A binder for this site on glutathione peroxidase has to grip a surface made mostly of loops, where aromatic rings and a methionine lie among amides, positive charges and exposed backbone. Covering the nonpolar groups is favorable, but any polar group buried along with them gives up water and needs a new partner.

The target sequence is: MANFKALQRILALAILLAMPAAWAQSTAAMPTASAACPTLLNHTFARLQDEKPQSLCQYSGKVILVVNTASYCGFTPQYKGLEALYDKYKDRGLVVLGFPSNDFAQEKATNQEIADFCENTFGVKFPMFTKTAVTGEAAVPFFKQLAQAPGQRPKWNFYKYLIGRDGKLIDSYNSMTSPDSRSLVQALEKSLAGKPS

The starting design, a helical minibinder of 81 residues, is: SEFAELLRESLAEFRATGADFRDPRGRGALLDIIFQRALERYAGDPEALERAFERLSDLQELIQTSRSNDPEAILRRFLRQ

Predicted structure:
Amino acid sequence: MANFKALQRILALAILLAMPAAWAQSTAAMPTASAACPTLLNHTFARLQDEKPQSLCQYSGKVILVVNTASYCGFTPQYKGLEALYDKYKDRGLVVLGFPSNDFAQEKATNQEIADFCENTFGVKFPMFTKTAVTGEAAVPFFKQLAQAPGQRPKWNFYKYLIGRDGKLIDSYNSMTSPDSRSLVQALEKSLAGKPS
Amino acid sequence: SEFAELLRESLAEFRATGADFRDPRGRGALLDIIFQRALERYAGDPEALERAFERLSDLQELIQTSRSNDPEAILRRFLRQ
Repeated sequence: MANFKALQRILALAILLAMPAAWAQSTAAMPTASAACPTLLNHTFARLQDEKPQSLCQYSGKVILVVNTASYCGFTPQYKGLEALYDKYKDRGLVVLGFPSNDFAQEKATNQEIADFCENTFGVKFPMFTKTAVTGEAAVPFFKQLAQAPGQRPKWNFYKYLIGRDGKLIDSYNSMTSPDSRSLVQALEKSLAGKPS
Repeated sequence: SEFAELLRESLAEFRATGADFRDPRGRGALLDIIFQRALERYAGDPEALERAFERLSDLQELIQTSRSNDPEAILRRFLRQ
């Protein structure tokens, strides 16, 4: 009787003393990872398909084409052209980042519906994120930084922002600039030819 | 004017769709028609397209936030500015 009670107390103390070192190790391991990340890329967004957090710092050194999107917009055929750019240039260091938004009242109600639409209708394979605010006072900091740098905010769906390998905004393009336009493709090619520094 | 004609044609096309302007999706549908027609009308003139797009940005905000459910009245008021 007394030996079983003493064993239960020892096991309880051992469990309390075995508190997870993983928390301490995870906390200690985090502070230096972002020191090399460009300021414009120091943002985290949930991945569209599974809502797992993704730091944009992972794209540092790439040429990045950021696009705000919506599923009910007449410009949705541009998804095909954006995918074609991604497929053509990804091995040379291009990534396309899609940011769905309902700011213009043209997006689906759920992230799952958006993901299904992009995959099933246009075969989109470039990274997409969950719905977010891209314009106005409610815009997330990333889109406020993009809009202020060129002096323009997204004024409709399928605005495009070109970020160079150094993580700095190069230029912006409105909805009417198609993904295969000469001006956009020439800027992409020029940026891809540059070296990350 | 050319811009006023663009808006008039867009409104006619919108009404033919049967979309409900009282619904935010219906307001978006009118705007989508306007933006597509602007792209077609100004395709050869980048400066005119940029000017039209700036005006359409102001119109977009007005259409989506106006308490009026009369799209023609909203468009006419916008043109008088």

Every structure and every effect on binding described here comes from computation, with no experiment behind it. Each step makes one mutation in the parent, the best design so far. Mutations are always in the binder, which meets the target through its second and third helices.

The first step is Q64->V, in helix 3, where the glutamine lies against target F104 and hydrogen bonds to its backbone. The variant comes out behind in the prediction and cannot be placed reliably on the target. Valine's side chain cannot form that hydrogen bond, which may explain the loss. Q64 stays.

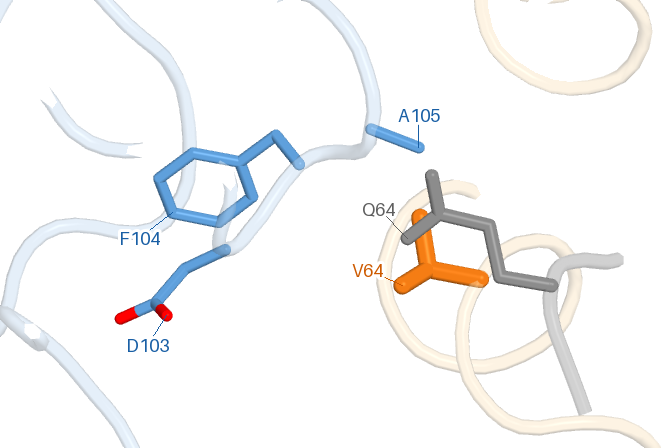
Q64->V beside target D103, F104 and A105, with the old side chain in gray, the new one in orange and target residues in blue. Here and below, any dashes link polar atoms that lie close in one sampled model; the discussion ignores those that don't recur across predictions.

L49->M changes a helix 3 leucine that rests on target M176. The prediction puts it about level with the parent, so L49 is kept. Methionine touches the same residue, suggesting that either nonpolar side chain can do this job.

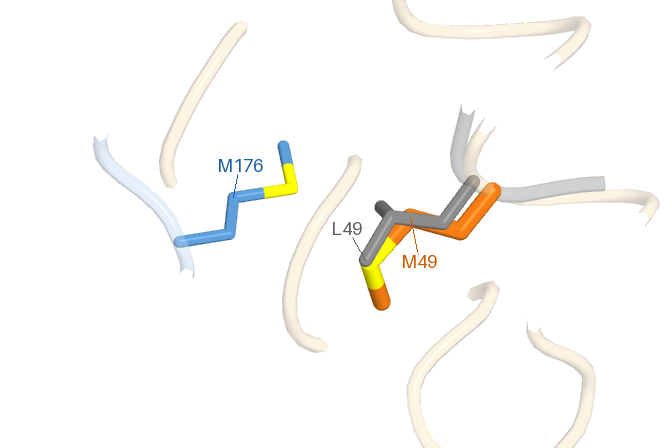
L49->M next to target M176.

In helix 2, D32->P replaces an aspartate that hydrogen bonds to the backbone of target G74. This comes out far behind in the prediction, with no dependable binding arrangement. Proline removes the carboxylate and tends to disrupt helices, and either effect could be responsible.

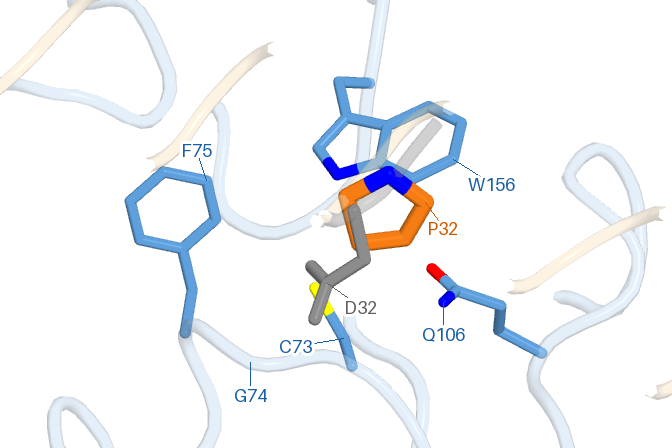
D32->P laid onto the parent's pose, near target G74, Q106 and W156.

L39->I swaps a helix 2 leucine, also touching target M176, for its isomer. The two designs finish roughly even, and the leucine stays. Isoleucine reaches target F75 as well as M176. Elsewhere, binder F35 gains target F75, binder E61 pairs with target R153, and binder Q60 loses target F104. A longer list of contacts need not mean a better design.

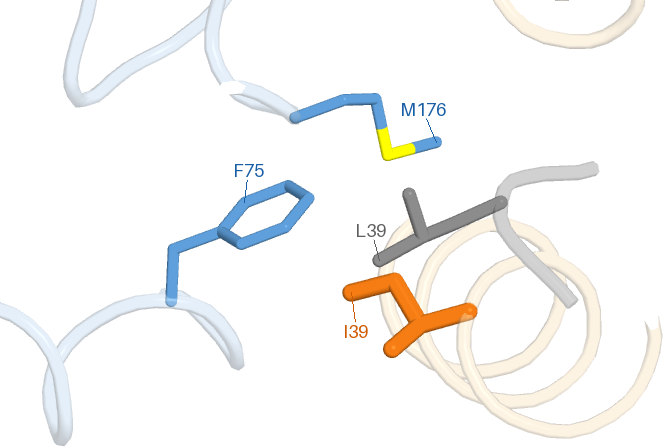
L39->I with target F75 and M176.

G28->A adds a methyl group in helix 2, where the glycine backbone hydrogen bonds to target Q106. The variant comes out ahead in the prediction and becomes the parent. A28 now packs against Q106 in place of that bond. The binder's F35 gains target F75 and its E61 forms a salt bridge with target R153, while its R25 and Q60 lose target Y72 and F104, respectively. Most of these side effects also accompanied L39->I without benefit, so the likelier causes are the methyl's packing and alanine's greater preference for helices.

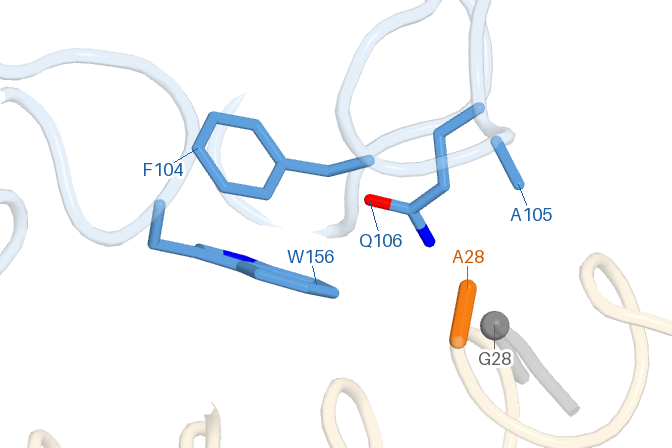
G28->A among target F104, A105, Q106 and W156.

D32->Y puts an aromatic ring in place of the aspartate bonded to target G74. In the prediction it falls far behind, and its placement is uncertain. Tyrosine is probably too large to fit where the short carboxylate meets the backbone.

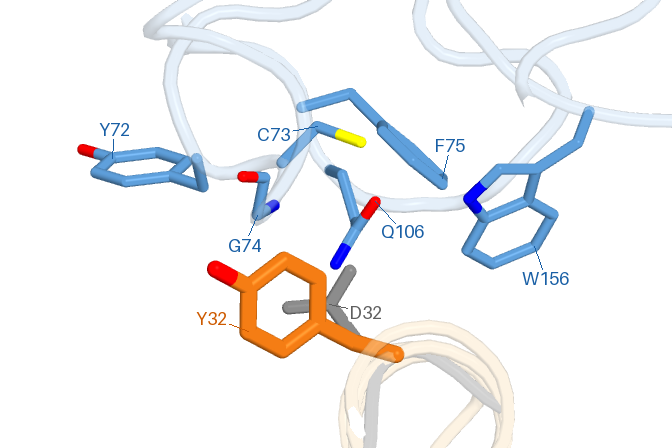
D32->Y laid onto the parent's pose, near target Y72, G74, Q106 and W156.

L31->A trims a helix 2 leucine that leans on target W156. It comes out far ahead in the prediction and is carried forward. Alanine still touches W156, and neighboring binder D32 now packs against both target Q106 and W156. The leucine may have acted as a spacer, keeping the helix from settling against the target.

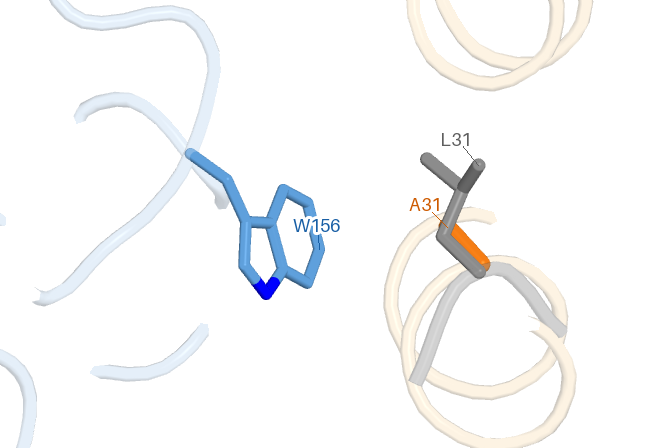
L31->A against target W156.

D58->E lengthens a helix 3 aspartate that only grazes target K155. The prediction places it behind the parent, so D58 stays. Glutamate finds no lasting partner and the binder shifts: its P24 and A28 meet target Y72, A28 trades target A105 for a backbone hydrogen bond to Q106, and binder D32 loses its newly gained packing. The contacts do not explain why so peripheral a change moves the binder.

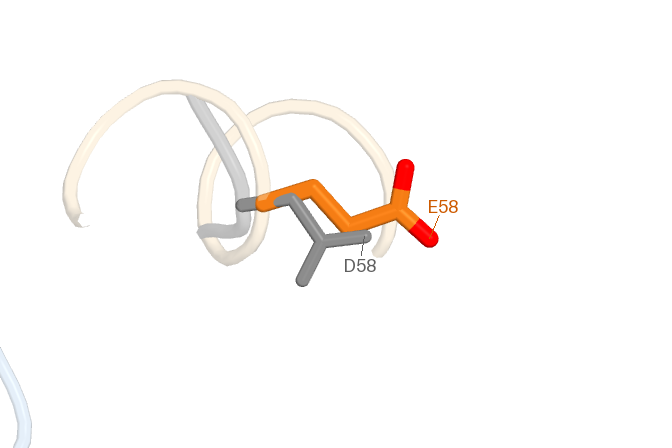
D58->E with the parent laid onto the new pose and no target residue near enough to draw.

A31->M places a long, flexible side chain where alanine touches target W156. This one comes out behind in the prediction. Methionine keeps that contact, but binder D32 no longer packs against target Q106 and W156. The pattern resembles that of leucine and supports the spacer explanation.

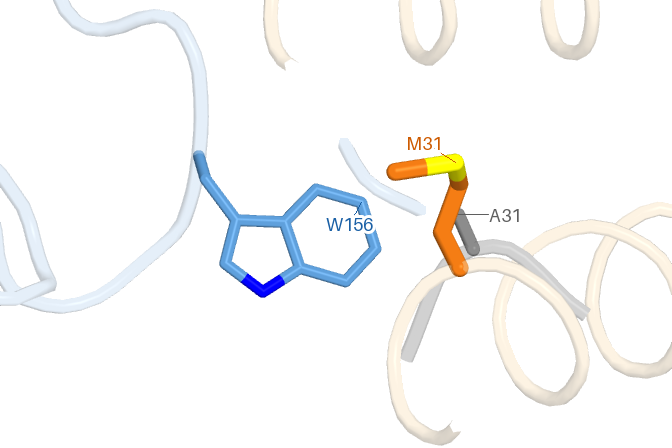
A31->M against target W156.

F53->Q exchanges a helix 3 ring, spread across target Y159, N174, S175 and M176, for an amide. The variant trails the parent in the prediction. Glutamine hydrogen bonds to N174 and still touches M176, but gives up the rest. Binder E50 also loses its hydrogen bond to target N174, and binder D32 its packing with target W156. The new bond apparently cannot replace the ring's broad coverage, and F53 stays.

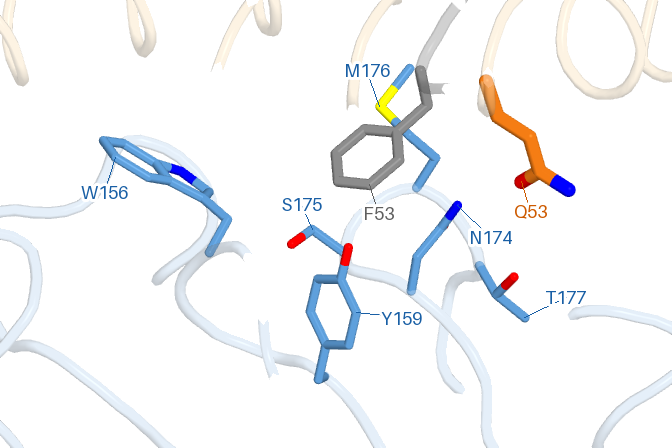
F53->Q among target Y159, N174, S175 and M176.

P24->S alters a helix 2 proline that just brushes target A105. The prediction is essentially unchanged, and the parent stands. Serine makes the same faint contact, so this position probably contributes little.

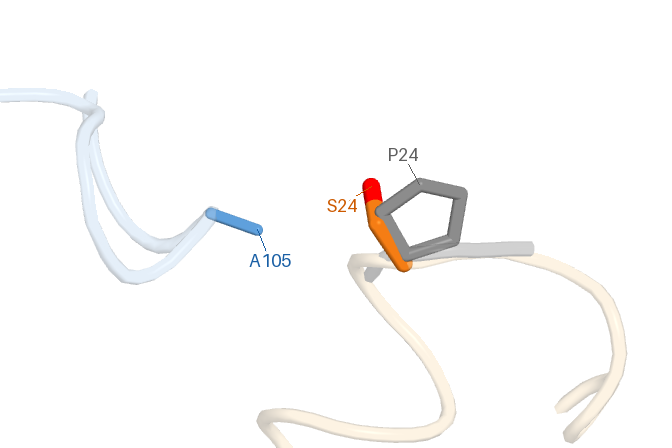
P24->S near target A105.

E50->Q removes the charge from the helix 3 glutamate that hydrogen bonds to target N174. It comes out ahead in the prediction, giving a new parent. Glutamine bonds to both N174 and target T177. An amide can donate as well as accept hydrogen bonds and costs less to take out of water than a carboxylate, which plausibly suits these neutral partners.

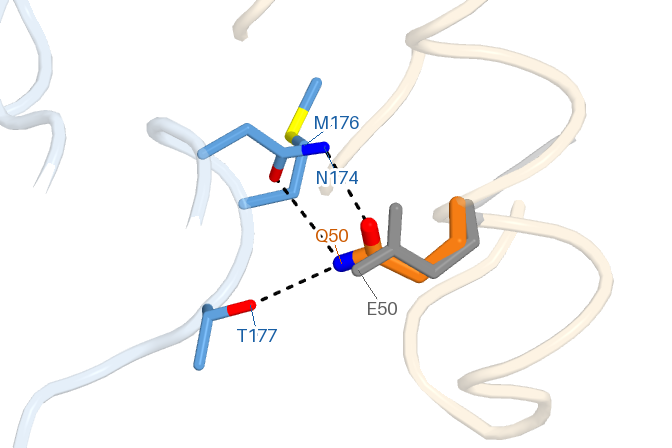
E50->Q with target N174, M176 and T177.

Q50->W then substitutes an indole for the amide bonded to target N174 and T177. The result lands far behind in the prediction, without a trustworthy model of the complex. Tryptophan probably crowds this loop and cannot reproduce the amide's bonds, so Q50 remains.

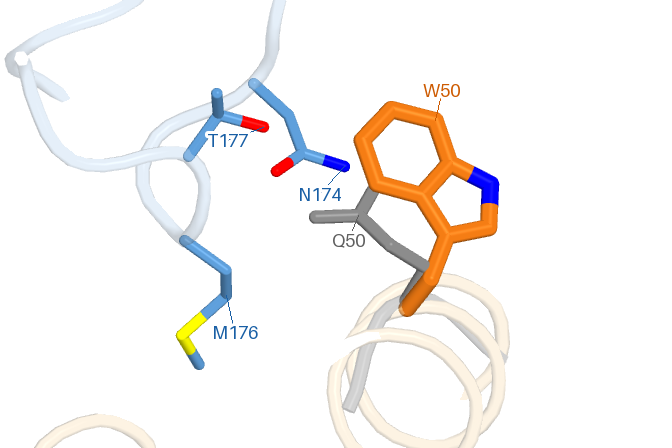
Q50->W laid onto the parent's pose, by target N174, M176 and T177.

A31->F offers target W156 an aromatic neighbor in place of alanine's methyl. It comes out far behind in the prediction, and no binding position can be assigned with confidence. Rings can stack only if there is room. Rigid phenylalanine seems even harder to accommodate here than leucine or methionine.

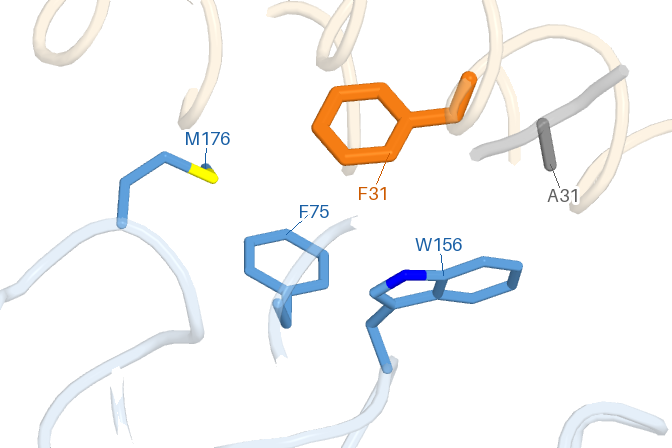
A31->F laid onto the parent's pose, near target F75, W156 and M176.

D58->E is tried again, now in the parent carrying Q50, where the aspartate still only skims target K155. This time the prediction leaves it far behind. Glutamate again holds no stable contact, and the binder adopts a different pose. The cause remains unclear, but the mutation is unfavorable in both parents.

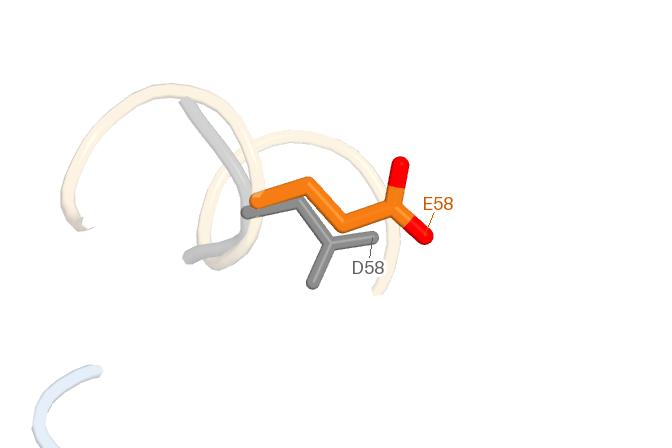
D58->E with the Q50 parent laid onto the new pose and no target residue within drawing distance.

D32->V replaces an aspartate that by now nestles against target C73, Q106 and W156 and hydrogen bonds to Q106 and the G74 backbone. Valine comes out far behind in the prediction, with no reliable placement. It is close to aspartate in size, so, taken with proline and tyrosine, it points to lost hydrogen bonding as the shared problem.

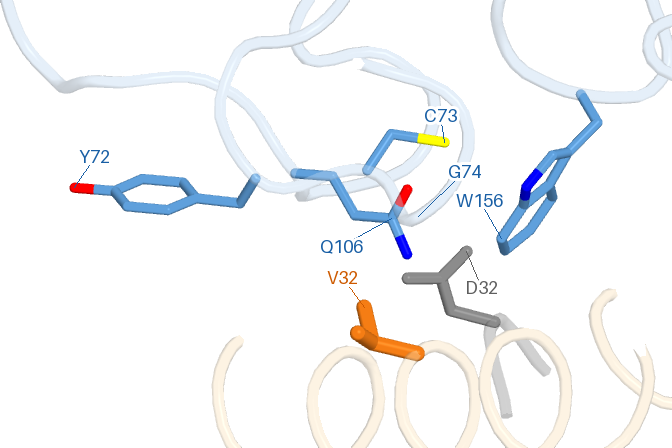
D32->V among target C73, G74, Q106 and W156.

The best design of the series carries G28->A + L31->A + E50->Q. It comes out far ahead of the start in the prediction, and its interface is modelled with confidence.

Its sequence is: SEFAELLRESLAEFRATGADFRDPRGRAALADIIFQRALERYAGDPEALQRAFERLSDLQELIQTSRSNDPEAILRRFLRQ

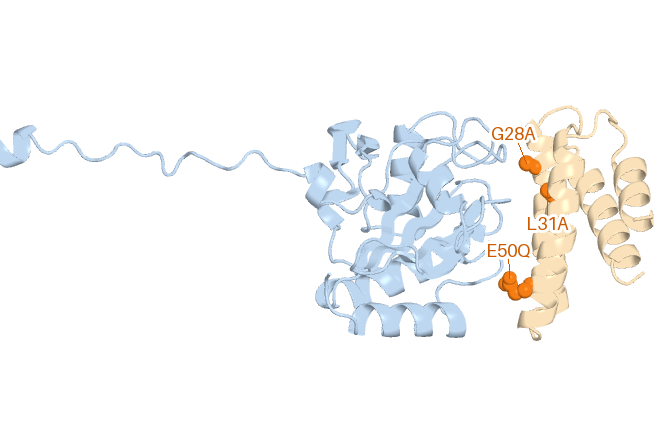
The whole final complex, with the target in pale blue, the binder in pale orange and side chains that differ from the start as orange spheres.

The predictions favor a binder whose helix 2 can lie close to the target. That means alanine at 28 against target A105 and Q106, alanine at 31 against target W156, and aspartate at 32 to bond with target Q106 and the G74 backbone. On helix 3 they favor a neutral amide at 50 for target N174 and T177, and an aromatic ring at 53 over target Y159 and N174 to M176. Glutamine is preferred to valine at 64, although it is not among the final contacts.

Around target M176, binder positions 39 and 49 tolerate the similar nonpolar residues tried, and peripheral position 24 accepts serine. Binder F35 covers target F75, W156 and M176, while binder S57, Q60 and E61 meet target K155, W156 and R153, respectively, but their importance is untested. The predictions argue against bulk at 31 or 50, removing the carboxylate at 32, trading the ring at 53 for an amide, and lengthening D58 to glutamate.